User: The target is a bacterial addiction module toxin of the RelE/StbE family.

Target sequence: MRTIEYTTQFKRDYKREIKGKYKAVFSNLFIEIIDTLARDEPLAAKHRDHALSNNWQDHRDCHIKPDLVLIYRKPDRQTLQLVRLGSHSELSL

Starting antibody Fv, with heavy (HC) and light (LC) chains each numbered sequentially: VH: QVQLVQSGAEVKKPGASVKVSCKASGYTFPLYSDNWVRQAPGQGLEWMGEIRALFGDTYYDEKFQGRVTMTRDTSISTAYMELSRLRSDDTAVYYCARFDYSLKRSKEYWGQGTTVTVSS VL: DIQMTQSPSFLSASVGDRVTITCRASQSDSDNFAWYQQKPEKAPKRLIYKADTLDSGVPSRFSGSGSGTEFTLTISSLQPEDFATYYCQQYSLGSYTFGQGTKLEIK

Predicted complex (target, then binder):
């Protein structure tokens, strides 16, 4: 199981999103997705986990909900880094 | 196997504070939340608050706001609940619990309970 | 503040009976709903989470259903070890509310 790290911007994103329309997922689905990623297990297809390119090289995008996106990376074999969290609009995707 | 082991029984006078500890073994602490639930004699379960592992953010039920402080020490896998300005109606068994409501790996663990008696 | 109301508060039944306990929330907050069993002098034990998902090791005679503001716990064939107090719970970030409990006694 990987060690979980986060960016300063992720912490701000998290604090915004726990007050938003998706607050309910943070007691269940959010935790499940992070735990799945930290264990290097595949996410269900509905979460659309995929690699990003260009500005987000070495980052991945998955959908906790259709418009609640997690941007993350695995910079080494033992780390899961949470980078951004928000809507497509919030993250300029 | 995950176990939550709480500190021993406490007897306190009105106006004092109590700090109950909850040590976890057998899992990593940062991903889950620790919750505190109390039960007065012959009464139902009463949620007091939680401390979330990821950032240590705390949420308290309004009944306890201003009197309760929840903290953690991740280096020793221990959560703490401190209740101040104790009254006789704070006499209860205090449980720590780890609530995990995820879709796949939902696990729930409870401590054995800590009896706190508040009397003159 | 979410209020949780269980009914009945007290229930007496025989071994083999089908038992249903209902819980109503004052407002809907998704299917984040759990059912707990507590025996005297013991910590509570979760039976069901996400309204209808059985916890591991819980006998299949227990089931949960419902959505919105009304949820039920059913025991399809009551056993002697099911004598306990049952609590519903609605859970969300920073808001975990238990119902007042239903004491189930075996005739």
């Amino acid at each position: 199981m990987r060690t979980i790290e986060y960016t300063t911007q992720f912490k701000r994103d998290y604090k915004r999103e726990i007050k938003g329309k998706y607050k309910a997922v943070f007691s269940n689905l959010f935790i499940e997705i992070i735990d799945t990623l930290a264990r290097d297990e595949p996410l269900a297809a509905k979460h659309r986990d995929h690699a990003l390119s260009n500005n987000w090289q070495d980052h991945r995008d998955c959908h906790i909900k259709p418009d609640l996106v997690l941007i993350y990376r695995k910079p080494d074999r033992q780390t899961l880094q949470l980078v951004r969290l928000g809507s497509h609009s919030e993250l300029s995707l | 196997q995950v176990q939550l082991v709480q500190s021993g029984a406490e007897v306190k006078k009105p106006g004092a504070s109590v700090k109950v500890s909850c040590k976890a073994s057998g899992y990593t602490f940062p991903l889950y939340s620790d919750n505190w639930v109390r039960q007065a004699p012959g009464q139902g379960l009463e949620w007091m608050g939680e401390i979330r592992a990821l950032f240590g953010d705390t949420y308290y039920d309004e009944k306890f706001q201003g009197r309760v402080t929840m903290t953690r020490d991740t280096s020793i896998s221990t959560a703490y609940m401190e209740l101040s300005r104790l009254r006789s109606d704070d006499t209860a068994v205090y449980y720590c619990a780890r609530f995990d409501y995820s879709l796949k790996r939902s696990k729930e663990y409870w401590g054995q309970g800590t009896t706190v008696t508040v009397s003159s | 503040d979410i209020q949780m109301t269980q009914s009945p508060s007290f229930l007496s039944a025989s071994v083999g009976d089908r038992v249903t306990i209902t819980c109503r929330a004052s407002q809907s907050d998704s299917d984040n709903f759990a059912w707990y069993q507590q025996k005297p002098e013991k910590a509570p034990k979760r039976l069901i989470y996400k309204a209808d998902t059985l916890d591991s090791g819980v006998p299949s005679r227990f089931s949960g259903s419902g959505s919105g503001t009304e949820f039920t716990l059913t025991i399809s064939s009551l056993q002697p070890e099911d004598f306990a107090t049952y609590y519903c719970q609605q859970y969300s970030l920073g808001s975990y509310t238990f119902g007042q409990g239903t004491k189930l006694e075996i005739k």

All structures and binding outcomes here are computed predictions, not measurements.

What does LC aspartate 52 to serine do?

Reply: Predicted affinity holds level, so the starting design remains the reference, the best so far. Neither side chain makes a lasting target contact from this spot in CDR-L2.

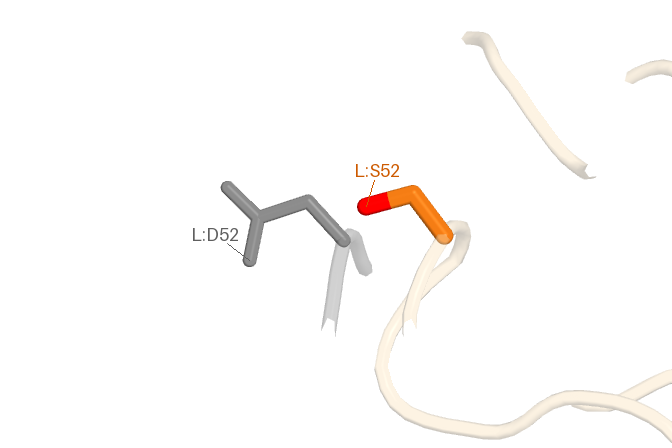
LC aspartate 52 to serine, with the old side chain gray and the new orange; target residues, blue in other close-ups, are too distant to appear. In every panel, a dashed line is a polar contact in that particular model; a bond that most other predictions lack is treated as absent in the text.

User: And HC tyrosine 101 to isoleucine?

Reply: This candidate scores alongside the reference and is not kept. In CDR-H3, tyrosine grazes target Ser27 and Asn28, whereas isoleucine rests against target Ile31. HC Leu31 also reaches Ile31, but LC Asn32 loses its hydrogen bond to target Asn28, possibly offsetting the added packing.

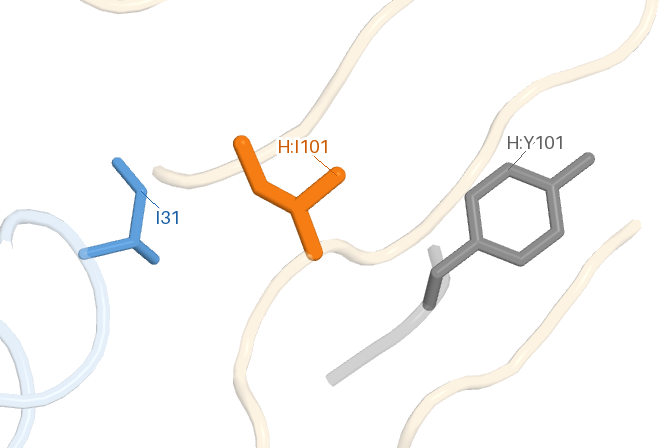
HC tyrosine 101 to isoleucine beside target Ile31, with the old binder overlaid on the new pose.

User: What about HC serine 102 to histidine?

Reply: Predicted affinity falls, so serine stays. This CDR-H3 residue sits against target Glu32, and with histidine the antibody cannot be placed reliably. The ring may be too bulky so close to the helix.

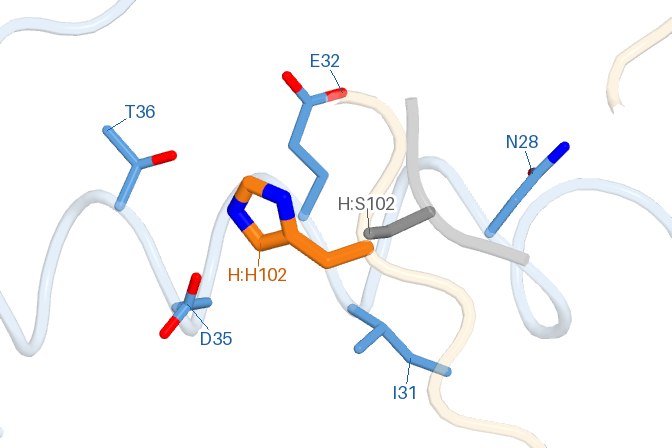
HC serine 102 to histidine, near target Asn28, Ile31, Glu32, Asp35 and Thr36.

User: How does LC asparagine 32 to phenylalanine fare?

Reply: It roughly ties with the reference, which stands. The CDR-L1 asparagine hydrogen-bonds to target Asn28 and the backbone of Ala24. Phenylalanine finds no consistent partner, though HC Leu31 gains contact with target Ile31. Those two bonds appear dispensable.

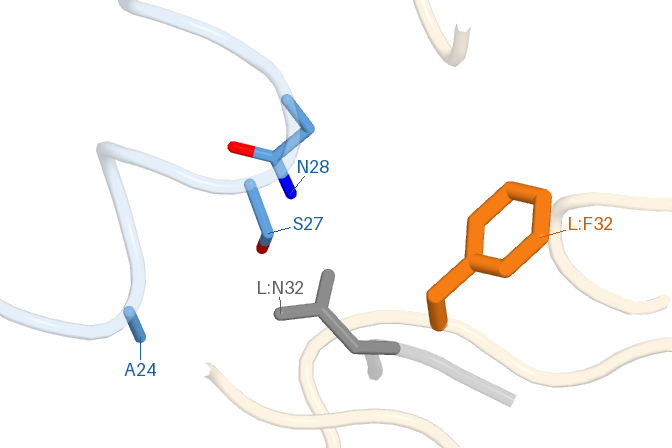
LC asparagine 32 to phenylalanine, with target Ala24, Ser27 and Asn28.

User: What happens with HC aspartate 57 to serine?

Reply: The candidate scores far below the reference and is dropped. The CDR-H2 aspartate only brushes target Tyr14, yet serine leaves the binding pose uncertain. So slight a contact does not explain the loss.

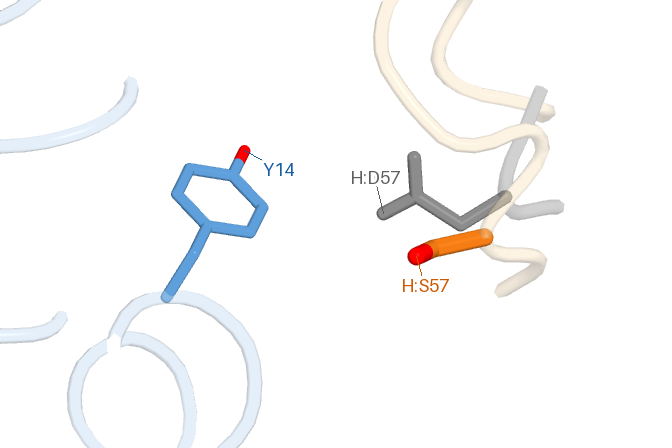
HC aspartate 57 to serine, next to target Tyr14.

User: And LC tyrosine 96 to lysine?

Reply: Predicted affinity is essentially unchanged, and lysine is not adopted. Tyrosine in CDR-L3 skims target Ser27, while lysine has no stable contact. Elsewhere, HC Leu31 and Tyr101 settle against target Ile31, and HC Arg105 stops packing against target Arg39.

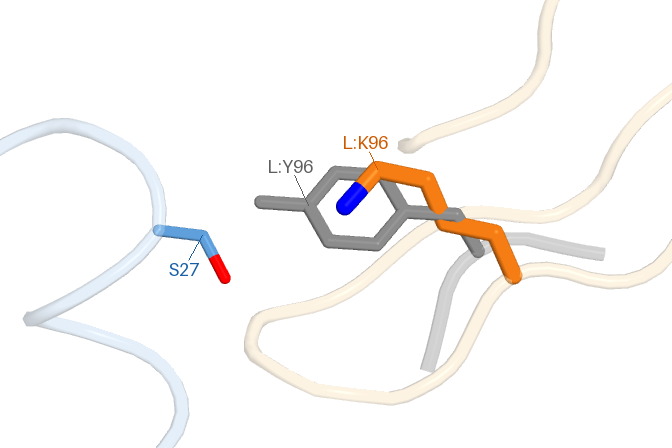
LC tyrosine 96 to lysine, with target Ser27.

User: What does HC phenylalanine 55 to aspartate do?

Reply: It scores below the reference, so phenylalanine stays. The CDR-H2 ring nestles among target Tyr6, Phe10, Lys11 and Tyr14, while aspartate yields no dependable pose. A short, charged side chain probably suits this largely aromatic patch poorly.

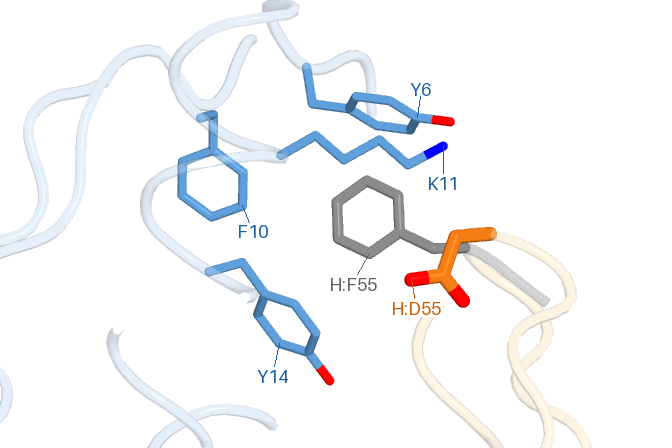
HC phenylalanine 55 to aspartate, overlaid on the earlier pose, with target Tyr6, Phe10, Lys11 and Tyr14.

User: How about HC arginine 105 to tyrosine?

Reply: The candidate comes out about even and is set aside. The CDR-H3 arginine forms a salt bridge with target Asp35 but also lies against the like-charged Arg39. Tyrosine touches both and hydrogen-bonds to target Glu41, while HC Tyr27 and Phe29 gain packing. These gains may merely compensate for the lost salt bridge.

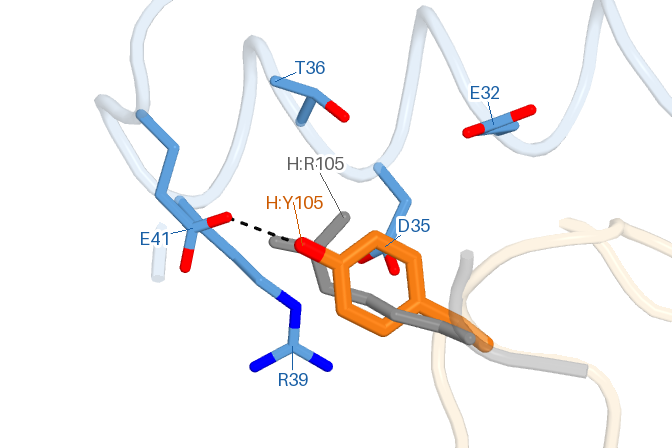
HC arginine 105 to tyrosine, among target Glu32, Asp35, Thr36, Arg39 and Glu41.

User: And HC phenylalanine 29 to tyrosine?

Reply: Predicted affinity rises, making this the new reference. Phenylalanine in CDR-H1 has no persistent target contact, whereas tyrosine lies against target Met1 and Asp35 and hydrogen-bonds to the latter.

Other contacts shift too. HC Leu31 and Tyr101 meet target Ile31, HC Asp57 hydrogen-bonds to target Tyr14, and HC Arg105 loses its packing against target Arg39. The benefit may therefore be spread across several loops.

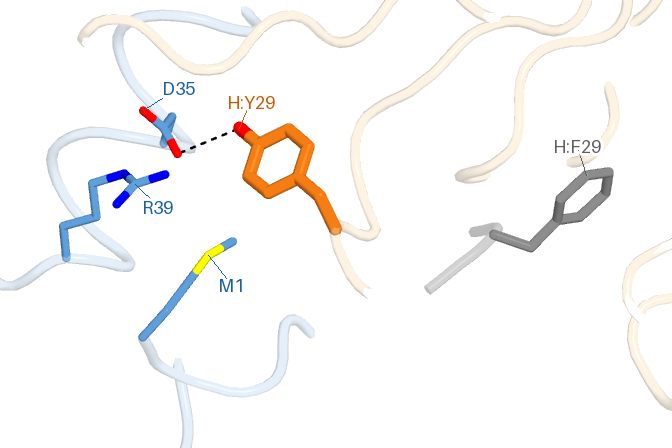
HC phenylalanine 29 to tyrosine near target Met1, Asp35 and Arg39, with the old binder overlaid on the new pose.

User: What comes of LC serine 92 to asparagine?

Reply: Predicted affinity hardly moves, and serine stays. Both side chains only graze target Ser27 from CDR-L3. A new contact between HC Tyr59 and target Ile18 brings no evident advantage.

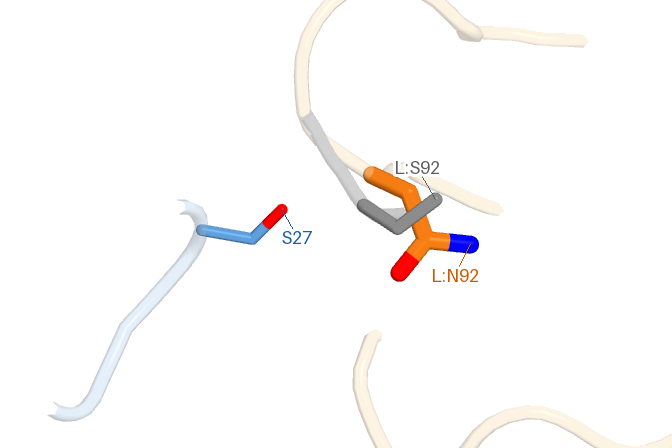
LC serine 92 to asparagine, beside target Ser27.

User: What about HC tyrosine 29 to serine?

Reply: It scores about level with the reference, which keeps tyrosine. Serine gives up the contacts with target Asp35 and scarcely reaches Met1, but HC Leu31 picks up Met1 and HC Tyr59 meets target Ile18. The tyrosine's hydrogen bond thus seems inessential, perhaps because other residues compensate.

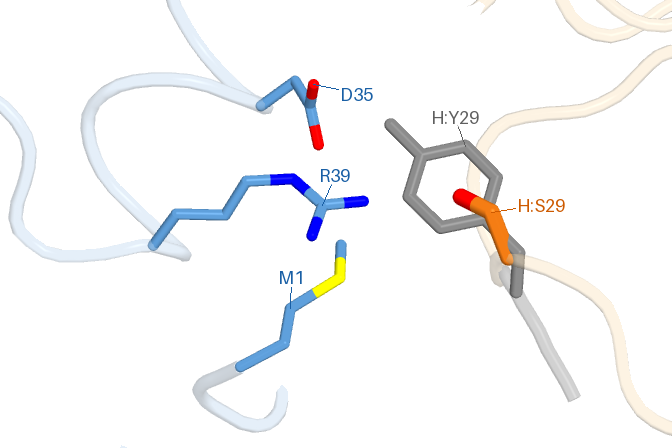
HC tyrosine 29 to serine, with target Met1, Asp35 and Arg39.

User: And HC phenylalanine 55 to tyrosine?

Reply: Predicted affinity falls sharply, and the candidate is discarded. Phenylalanine fits against target Tyr6, Phe10 and Tyr14, but with one added hydroxyl no trustworthy pose emerges. Together with the aspartate result, this suggests a snug site that tolerates polar groups poorly.

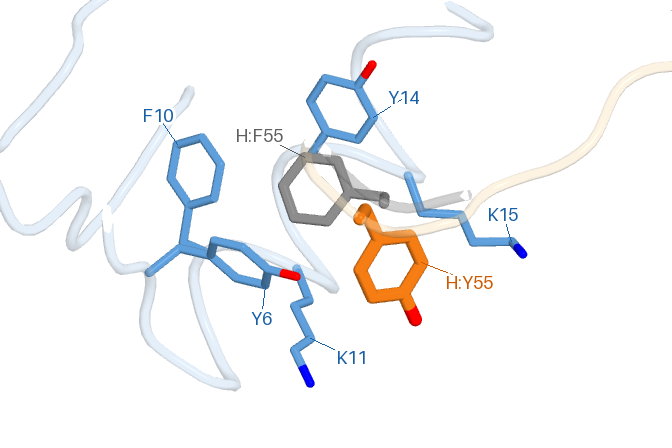
HC phenylalanine 55 to tyrosine, among target Tyr6, Phe10, Lys11, Tyr14 and Lys15.

User: What happens with HC tyrosine 101 to valine plus LC asparagine 32 to tyrosine?

Reply: The pair scores above the reference, and both substitutions carry forward. HC Val101 keeps the packing against target Ile31 and adds a hydrogen bond from its own backbone to target Asn28. LC Tyr32 only brushes Asn28, giving up the asparagine's bond to it.

Meanwhile, HC Arg52 bonds to the backbone of target Ser27, HC Ser102 bonds to target Glu32, and HC Leu31 reaches target Met1. The smaller valine may let CDR-H3 sit closer, but neither substitution is tested alone, so neither can take the credit.

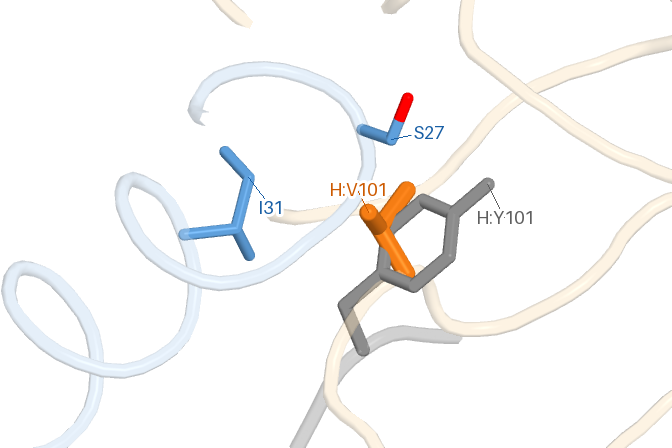
HC tyrosine 101 to valine, with target Ser27 and Ile31.

User: How does LC tyrosine 96 to valine fare?

Reply: Predicted affinity rises, and valine joins the reference. Neither residue holds a contact with the target, so the contacts offer no explanation. An indirect effect on loop shape or chain pairing is possible.

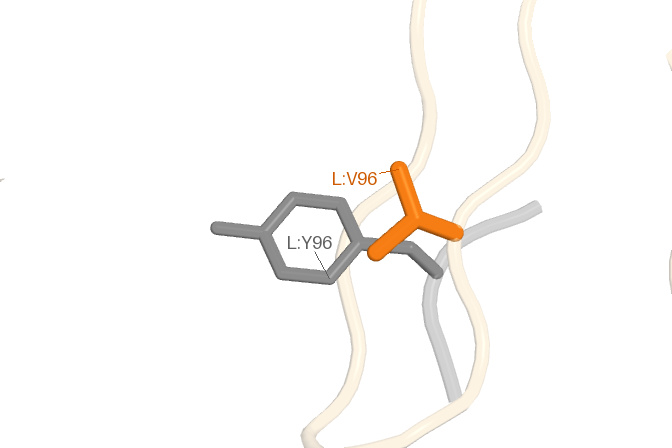
LC tyrosine 96 to valine, with no target residue near enough to draw.

User: And HC tyrosine 29 to arginine?

Reply: This candidate lands far below the reference, so tyrosine remains. Arginine forms a salt bridge with target Asp35, replacing tyrosine's hydrogen bond there and its packing against Met1. HC Leu31 loses target Met1 and Ile34, and HC Arg52 no longer rests on target Ser27. Since serine is tolerated in an earlier reference, the likelier problem is that a long, charged side chain disturbs the surrounding packing.

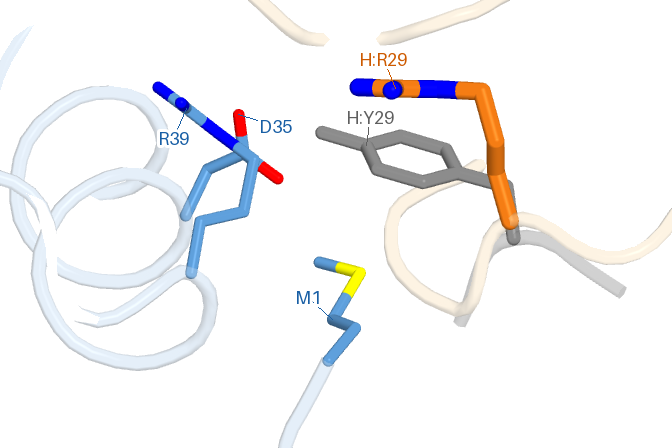
HC tyrosine 29 to arginine, near target Met1, Asp35 and Arg39.

User: Which design is best overall?

Reply: It combines HC phenylalanine 29 to tyrosine, HC tyrosine 101 to valine, LC asparagine 32 to tyrosine and LC tyrosine 96 to valine. Its predicted affinity is far above that of the start, and its interface is modelled with confidence.

Final sequences: VH: QVQLVQSGAEVKKPGASVKVSCKASGYTYPLYSDNWVRQAPGQGLEWMGEIRALFGDTYYDEKFQGRVTMTRDTSISTAYMELSRLRSDDTAVYYCARFDVSLKRSKEYWGQGTTVTVSS VL: DIQMTQSPSFLSASVGDRVTITCRASQSDSDYFAWYQQKPEKAPKRLIYKADTLDSGVPSRFSGSGSGTEFTLTISSLQPEDFATYYCQQYSLGSVTFGQGTKLEIK

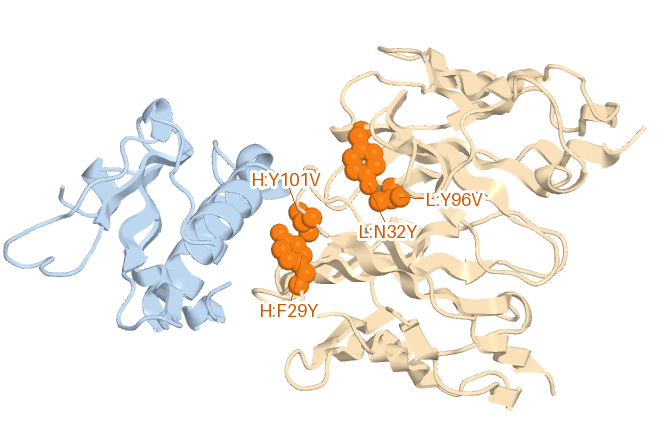
The whole final complex, with the target pale blue, the binder pale orange and side chains that differ from the start as orange spheres.

User: What does this target want from a binder?

Reply: The predictions favor a nonpolar core supplied by the heavy chain. HC Phe55 meets target Tyr6, Phe10, Tyr14 and Phe30, HC Leu31 spans target Met1, Ile4, Ile31, Ile34 and Asp35, and HC Val101 also covers Ile31.

Around that core they favor hydrogen bonds: HC Asp57 to target Tyr14, HC Arg52 to the backbone of target Phe26 and Ser27, and the small HC Ser102 to target Glu32. A neutral, hydroxyl-bearing residue suits HC position 29, while HC position 105 accepts arginine or tyrosine. The light chain makes little contact, though valine is preferred at LC position 96, and LC Tyr32 does well in combination with HC Val101.

The substitutions to avoid, by these predictions, are polar or charged groups at HC position 55, serine at HC position 57, a bulky histidine at HC position 102, and arginine at HC position 29, despite its salt bridge.